The target was small ribosomal subunit protein bS6.

Target sequence: MAKMVNYESIFVVNPQLEDEKIKEIIEKMKSLVESNAQLEKIEEWGKKKLAYEIAKQKEGYYVLMQFTAEPNFPAELERVYKITEGVIRYLIVKRDEKE

Starting nanobody, numbered sequentially rather than by an antibody scheme: QVQLVESGGGLVQAGGSLRLSCAASGLTSSILFMAWFRRAPGKEREFVAAILWKIGSTYYADSVKGRFTISRDHAKNTVSLQMNSLRPEDTAVYYCAAAVFLPTPRLDSAGQYDYWGQGTRVTVSA

Here is the predicted structure of the unmutated complex.
């Protein structure tokens, strides 16, 4: 029986997609986590204004999720990120502690 | 443009403590992660610790867990590294780094950090 582990993931959606498509991708990832883990927080950070002006080619719509899951779930989340058109960057990390 | 300035390095005996500080200036609102890396003589840069700037989540290399603590002062745009129980193998030049884009796929890759400080030397004597 695997212990539950605290994770944090940020994913970045192509900001040039229509707002409705961006929302669809976010809901897809939220639902995946809700079905397989204990979602604790989801925050849409949106488009980064200063990053947009500094590095146009690396723009993105940023979404944070914090969740608790069995250790095998992050691999499935990564797989889904990789195959979902519109997700351009992602990071999944185990949470050790807050500041 | 972000500028990073480290301070706090020096000579310390094994078992001792040091606190490093890194002050960020410029377009700091774009910072996503702040991190510490180190380079020991004859070795490549090695990840030490990172903090997710907006919410304060912290991450550590296995070699420093339980001994080092990364923290931030959001109001002063400063990140610190408290280094306790220092060992001779902790001897290195320590670098502050900032990422304005999401490090992908790993947080511990130096190539994913956009801005770097000049480094501060830490020497731990036996």
């Amino acid at each position: 029986m695997a212990k539950m582990v605290n994770y944090e993931s940020i994913f970045v959606v192509n900001p040039q997609l229509e707002d409705e498509k961006i929302k669809e991708i976010i809901e897809k990832m939220k639902s995946l986590v809700e079905s397989n883990a204990q979602l604790e927080k989801i925050e849409e950070w949106g488009k980064k204004k200063l990053a947009y002006e500094i590095a146009k080619q690396k723009e993105g719509y940023y979404v944070l999720m914090q969740f608790t899951a069995e250790p095998n779930f992050p691999a499935e989340l990564e797989r889904v990120y990789k195959i979902t058109e519109g997700v351009i960057r992602y990071l999944i990390v185990k949470r050790d502690e807050k500041e | 443009q972000v500028q990073l300035v480290e301070s706090g390095g020096g000579l310390v005996q094994a078992g001792g403590s040091l606190r490093l500080s890194c002050a960020a200036s410029g377009l700091t609102s774009s910072i996503l992660f702040m991190a510490w890396f180190r380079r020991a003589p004859g070795k490549e840069r090695e990840f030490v610790a990172a903090i997710l700037w907006k919410i304060g989540s912290t991450y550590y290399a296995d070699s420093v867990k339980g001994r080092f603590t990364i923290s931030r002062d959001h109001a002063k745009n400063t990140v610190s590294l408290q280094m306790n129980s220092l060992r001779p193998e902790d001897t290195a030049v320590y670098y502050c780094a900032a990422a304005v884009f999401l490090p992908t796929p790993r947080l511990d890759s130096a190539g994913q950090y956009d801005y770097w400080g000049q480094g501060t030397r830490v020497t731990v004597s036996a």

All structures and effects on binding described here were predicted by computation, not measured in a laboratory.

## Step 1: Larger side chains

The edits Ser30→Tyr, Lys54→Trp, Gly56→Asp and Thr104→Tyr were predicted to be strongly deleterious. Ser30 had hydrogen-bonded through its backbone to target Lys48, Lys54 had rested against target Trp45, and Thr104 had bonded to the backbone of target Tyr90. The variant could not be placed reliably, so crowding remained only a possible explanation. The starting design was kept.

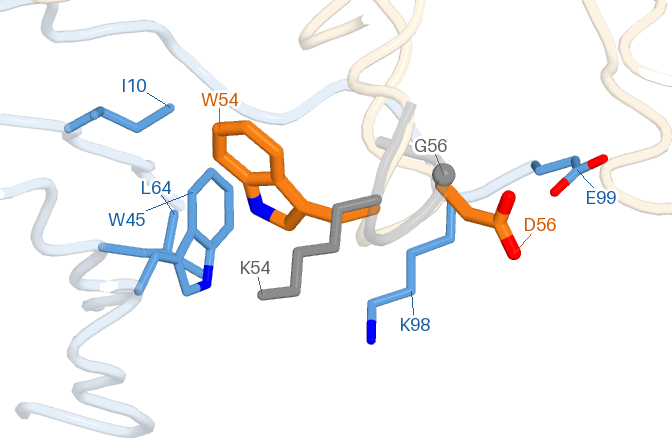
Lys54→Trp and Gly56→Asp are overlaid on the earlier pose near target Trp45 and Glu99, with old side chains gray, new ones orange and target residues blue. In every panel, a dashed line is a polar contact in that particular model; the description keeps to bonds found in a majority of the models.

## Step 2: The middle of CDR3

Together, Leu102→Ile, Pro103→Asp and Pro105→Ser were predicted to be neutral and were not retained. Asp103 formed a salt bridge with target Lys58, but Ile102 lost leucine's packing against target Val12, Arg89 and Tyr90 while reaching Tyr62. The gains and losses may have cancelled.

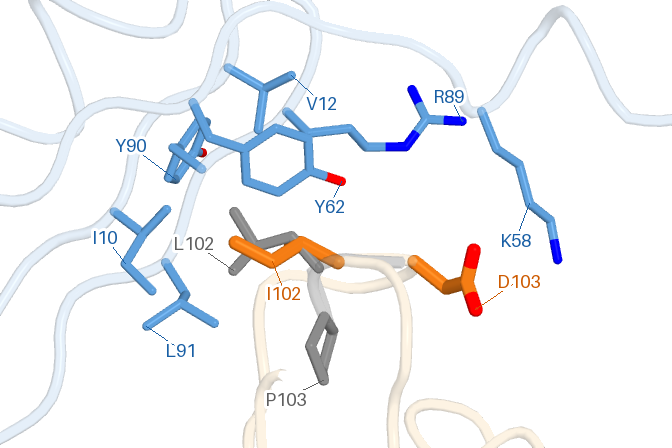
Leu102→Ile and Pro103→Asp are shown with target Ile10, Lys58 and Tyr62.

## Step 3: Leucine to glutamate

With Leu52→Glu and Leu102→Glu, the modelled interface deteriorated sharply, leaving no reliable pose. Both leucines had touched target Ile10, with Leu52 also covering target Trp45 and Leu102 target Leu91. Burying carboxylates against this nonpolar surface was probably too costly, and the pair was dropped.

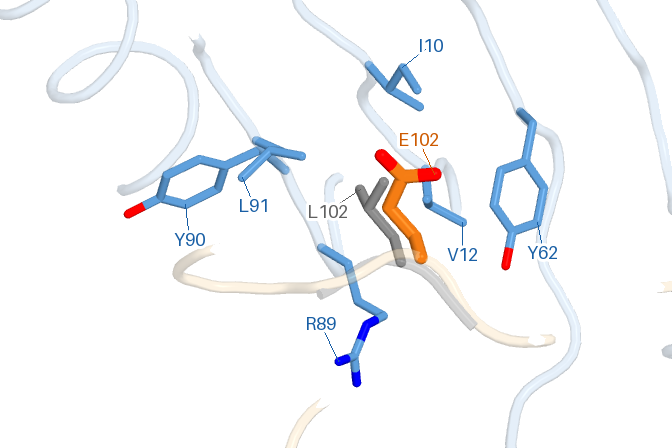
Leu102→Glu is overlaid on the earlier pose beside target Ile10, Val12 and Leu91.

## Step 4: Positions 101 to 103

The modelled interface improved with Phe101→Gly, Leu102→Ile and Pro103→Asp, and all were carried forward. Phe101 had lain against target Ala55 and Lys58; now Asp103 paired with that lysine, while Ile102 contacted target Ile10, Tyr62 and Arg89 through Leu91. Because the latter two edits had also appeared in neutral step 2, a flexible glycine may have helped the loop settle, although position 105 differed too.

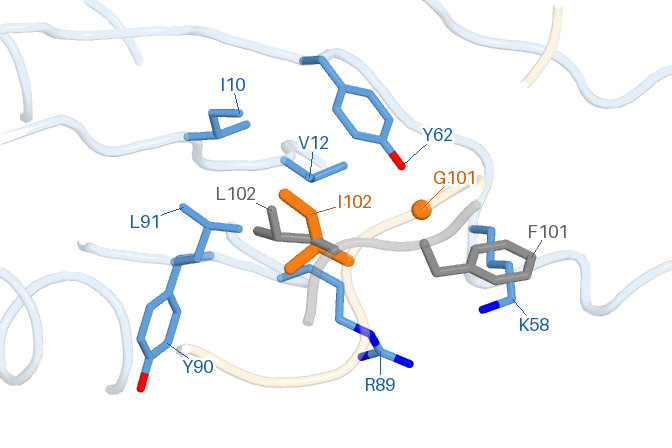
Leu102→Ile and Phe101→Gly appear with target Lys58, Tyr62 and Arg89.

## Step 5: Hydroxyl groups in CDR2

Ser57→Thr and Tyr59→Met left the modelled interface about level with the best design so far, and neither was adopted. Thr57 preserved the hydrogen bond to target Glu8, whereas Met59 gave up tyrosine's bond to that residue and its packing against target Val93. New backbone bonds to target Asp96 and Glu99 possibly compensated.

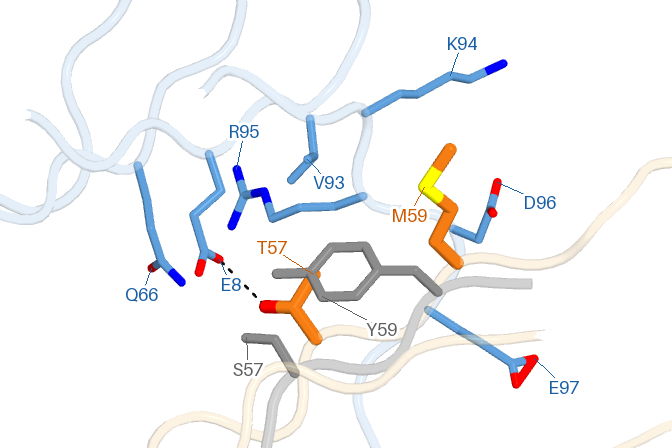
Ser57→Thr and Tyr59→Met are drawn with target Glu8, Val93 and Arg95.

## Step 6: Positions 55, 102 and 115

The combination of Ile55→Val, Ile102→Leu and Tyr115→Met was predicted to be neutral. Val55, like isoleucine, only grazed the target. Leu102 added contact with target Val12, while Met115 lost a hydrogen bond to target Tyr52, suggesting an even trade. The step 4 design stood.

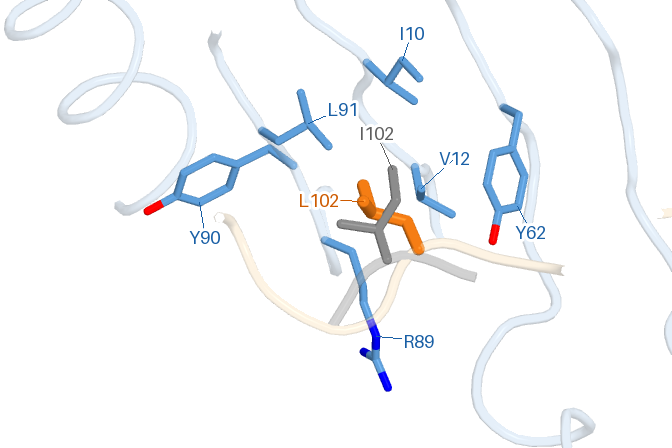
Ile102→Leu is shown among target Ile10, Val12 and Tyr62.

## Step 7: CDR2 and CDR3 together

Ile55→Val, Thr58→Ile, Pro105→Ser and Tyr113→Phe were predicted to be beneficial, giving a new best design so far. Where Thr58 had hardly reached the target, Ile58 made backbone hydrogen bonds with target Asp96 and Glu97 and packed against Glu97 and Glu99. Isoleucine favors extended backbones, which may have suited pairing with this terminal stretch. Val55 met target Leu64, Ser105 lost proline's packing against target Tyr90, and Phe113 made no lasting contact. No edit could be credited alone.

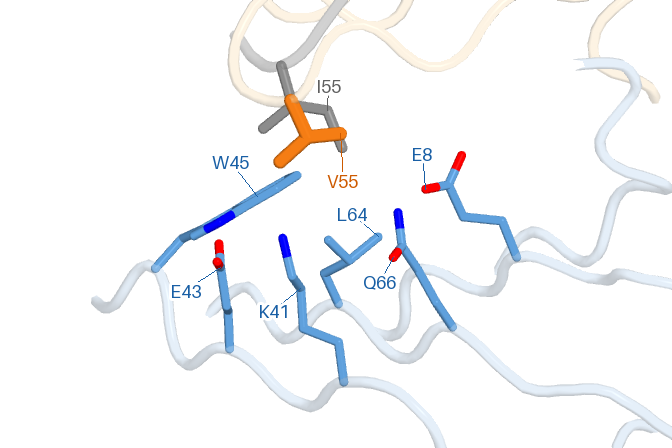
Ile55→Val appears near target Trp45, Leu64 and Gln66.

## Step 8: Rings in CDR3

After Gly101→Phe, Ile102→Leu and Asp103→His, the modelled interface deteriorated, and the edits were discarded. Phe101 gained packing along target Lys48 to Leu50, and His103 leaned on target Lys58. Elsewhere, however, binder Ser57 and Tyr60 lost contact with target Arg95 and Glu97, respectively. Added bulk in one loop may have disturbed the fit farther away.

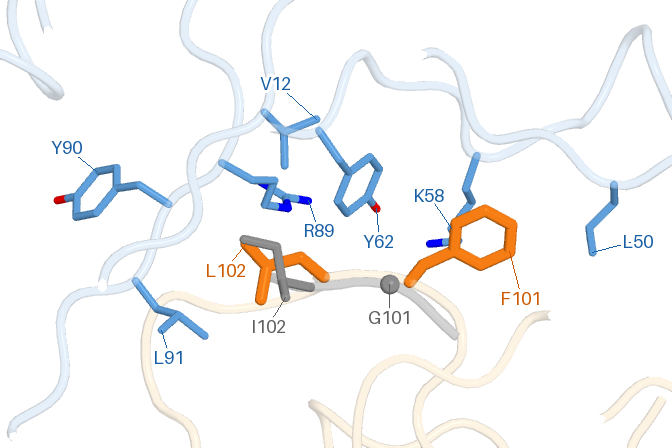
Ile102→Leu and Gly101→Phe are shown with target Leu50, Lys58 and Tyr62.

## Step 9: Edits across the loops

Leu27→Tyr, Ser57→Thr, Gly101→Ala and Tyr115→Phe were predicted to be highly deleterious and were set aside. Binder Leu27 and Tyr115 had both packed against target Tyr52, and neither replacement held that contact. This loss may have outweighed Ala101's new contact with target Lys58. Thr57 still bonded to target Glu8.

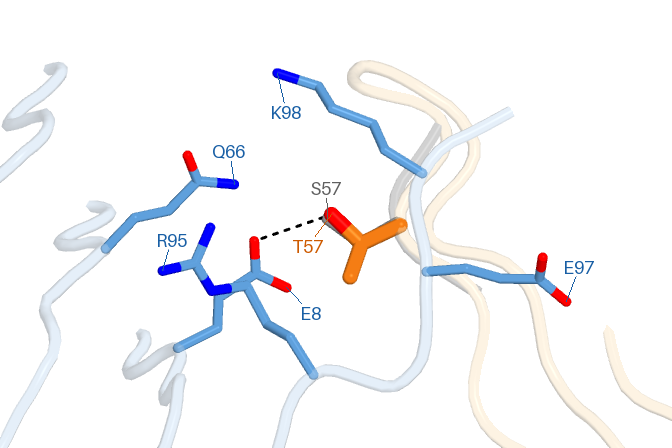
Ser57→Thr is drawn beside target Glu8, Gln66 and Arg95.

## Step 10: Restoring starting residues

The reversions Ile58→Thr, Gly101→Phe, Ile102→Leu and Asp103→Pro made the modelled interface deteriorate markedly. Thr58 lost the backbone pairing with target Asp96 and Glu97. Phe101 found target Leu50 and Ile54, and Pro103 found target Leu91, but these nonpolar contacts apparently could not compensate. The step 7 design was kept.

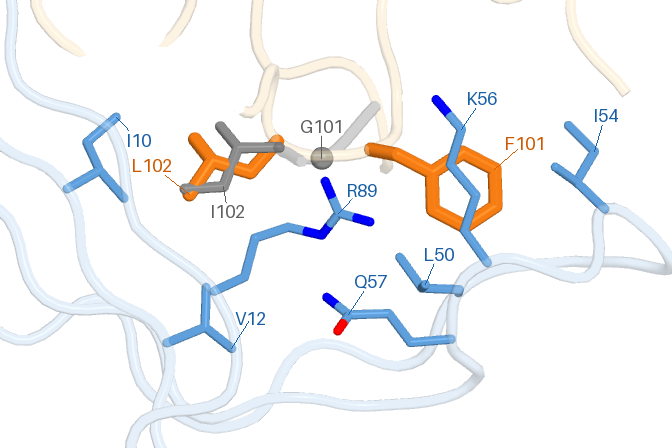
Ile102→Leu and Gly101→Phe appear with target Ile10, Leu50 and Ile54.

## Step 11: Smaller side chains

Phe33→Gly, Ser57→Ala, Tyr59→Phe and Asp103→Ala were predicted to be severely deleterious and were rejected. They removed the ring that had covered target Ile10 and Leu91, along with the hydroxyls that had bonded to target Glu8. Either loss could have mattered, but no dependable pose emerged to examine.

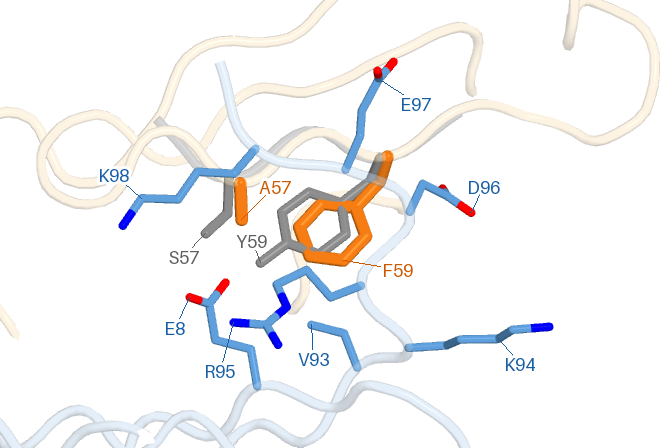
Tyr59→Phe and Ser57→Ala are overlaid on the earlier pose near target Glu8 and Val93.

## Step 12: Arginines in CDR3

With Ser105→Arg and Leu107→Arg, the modelled interface deteriorated greatly, so neither was kept. Arg105 only brushed the target, and Arg107 retained leucine's contact with target Val93 but not Leu91. The binder shifted, losing hydrogen bonds to target Tyr62 and Tyr90. Long, charged side chains probably suited this hydrophobic patch poorly.

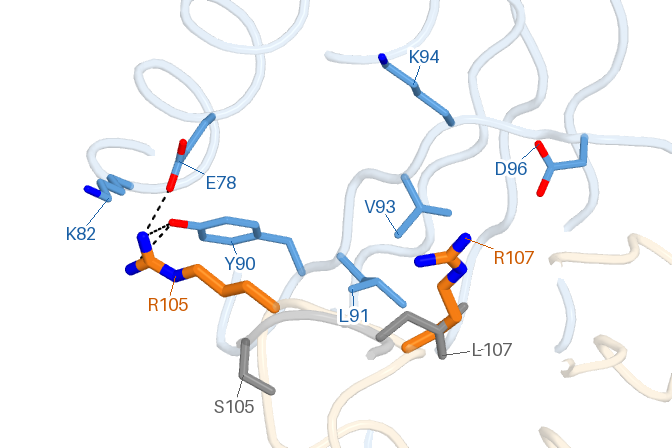
Leu107→Arg and Ser105→Arg are shown with target Tyr90, Leu91 and Val93.

## Step 13: Branched residues

A large deterioration of the modelled interface followed Val55→Ala, Ile58→Thr, Ile102→Leu and Thr104→Tyr. Ala55 no longer packed against target Leu64, and Tyr104 lost threonine's hold on target Tyr90. As in step 10, Thr58 lacked backbone pairing with target Asp96 and Glu97, a plausible shared cause. The variant was discarded.

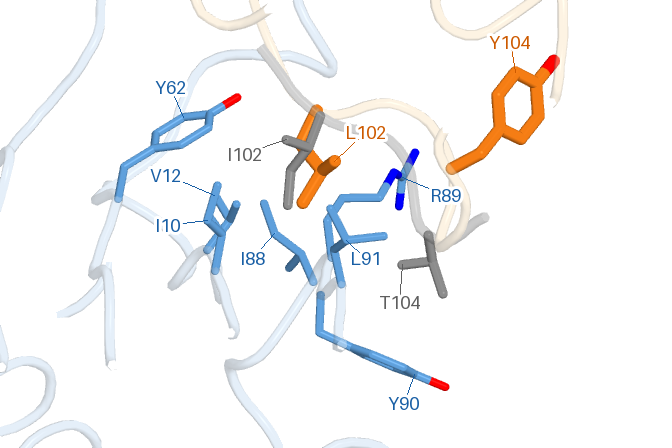
Ile102→Leu and Thr104→Tyr are drawn with target Val12, Arg89 and Tyr90.

## Step 14: Positions 99 and 104

Ala99→Met and Thr104→Ile were predicted to be beneficial and joined the best design so far. Their own contacts did not explain this: Met99, like alanine, had no stable target contact, and Ile104 surrendered the hydrogen bond to target Tyr90. The effect may have been indirect, since Ile102 traded packing against target Val12 and Tyr90 for Tyr62 and Arg89, and Asp103 settled against target Lys58.

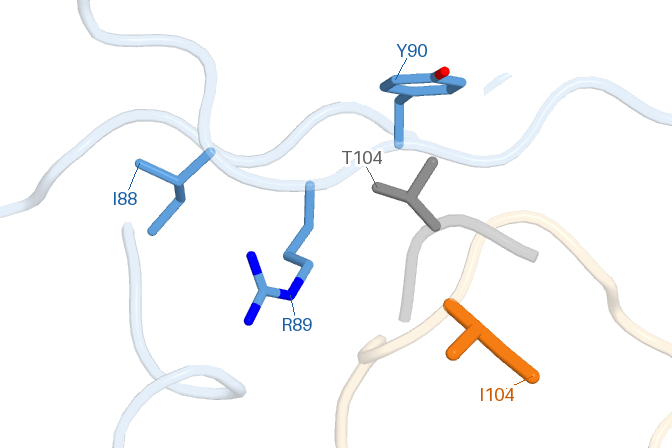
Thr104→Ile appears beside target Ile88, Arg89 and Tyr90.

## Step 15: Positions 56, 58, 102 and 104

Gly56→Arg, Ile58→Thr, Ile102→Leu and Ile104→Tyr were predicted to be deleterious and were not adopted. Arg56 lost glycine's backbone bond to target Glu99, and Thr58 lost those to target Asp96 and Glu97. Despite its positive charge, arginine found no lasting partner, suggesting that backbone fit mattered more along this acidic stretch.

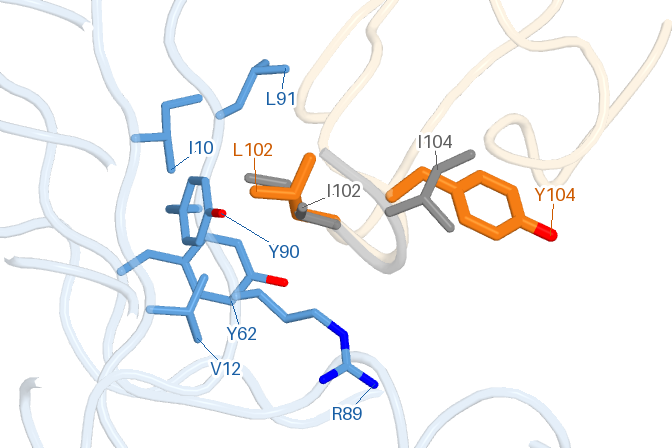
Ile102→Leu and Ile104→Tyr are shown with target Tyr62, Tyr90 and Leu91.

## Step 16: CDR1 and CDR3 together

Under Leu32→Val, Phe33→Leu, Ile102→Leu and Tyr115→Lys, the modelled interface deteriorated drastically, and the set was dropped. Leu32 and Phe33 had together covered target Ile10, Trp45 and Leu91, while Tyr115 had engaged target Glu53 and Ile54. Smaller side chains may have left the hydrophobic surface underfilled, though no trustworthy pose was available to confirm it.

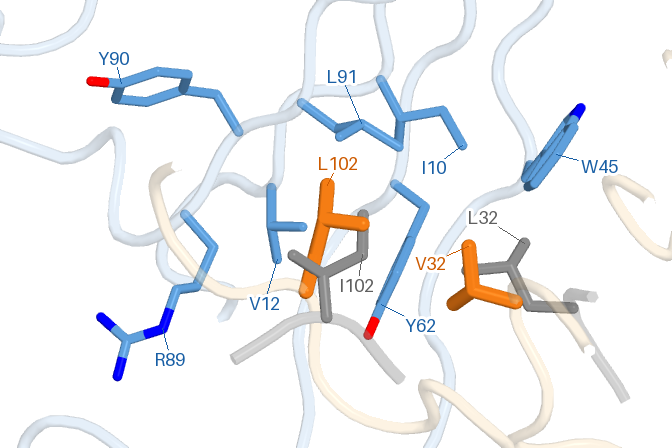
Ile102→Leu and Leu32→Val are overlaid on the earlier pose near target Ile10 and Trp45.

## Step 17: Glycine and proline in CDR3

Ile102→Leu, Asp103→Gly and Ser105→Pro were predicted to make little difference and were not retained. Gly103 lost aspartate's hydrogen bond to target Gln57 and salt bridge with target Arg89, and Pro105 lost serine's bond to target Tyr90. Leu102's added packing against target Val12 and Tyr90 perhaps restored the balance.

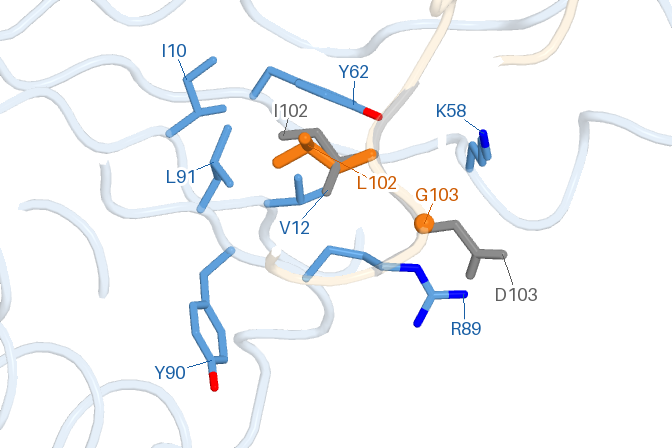
Ile102→Leu and Asp103→Gly appear with target Val12, Lys58 and Arg89.

## The final design and what the predictions favored

The step 14 design was the best overall, with a modelled interface greatly improved over the start.

Final sequence: QVQLVESGGGLVQAGGSLRLSCAASGLTSSILFMAWFRRAPGKEREFVAAILWKVGSIYYADSVKGRFTISRDHAKNTVSLQMNSLRPEDTAVYYCAAMVGIDISRLDSAGQFDYWGQGTRVTVSA

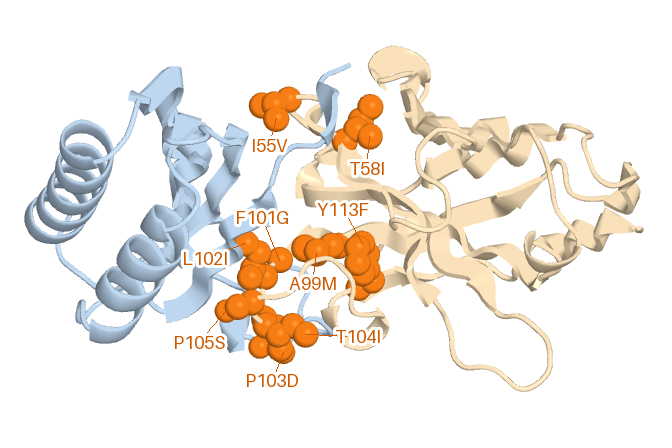
The final complex shows the target in pale blue and the binder in pale orange, with side chains that differ from the start as orange spheres.

The predictions favored hydrophobic side chains at binder positions 32, 33, 52, 102 and 107, covering target Ile10, Trp45, Leu91 and Val93. Either isoleucine or leucine appeared acceptable at 102. Beside this patch, binder Ser57 and Tyr59 offered hydroxyls to target Glu8, although a threonine and methionine pair was tolerated. Binder Gly56 and Ile58 supported backbone pairing with the target's acidic tail, from Asp96 to Glu99.

In CDR3, the favored combination placed a small Gly101 and an acidic Asp103 near target Lys58 and Arg89, though the aspartate was not indispensable. Met99 and Ile104 helped as a pair while making little direct contact. The predictions disfavored variants that put charge on the hydrophobic patch, shrank Phe33, restored Thr58 or enlarged Gly101, with the caution that each of these edits was tested alongside others.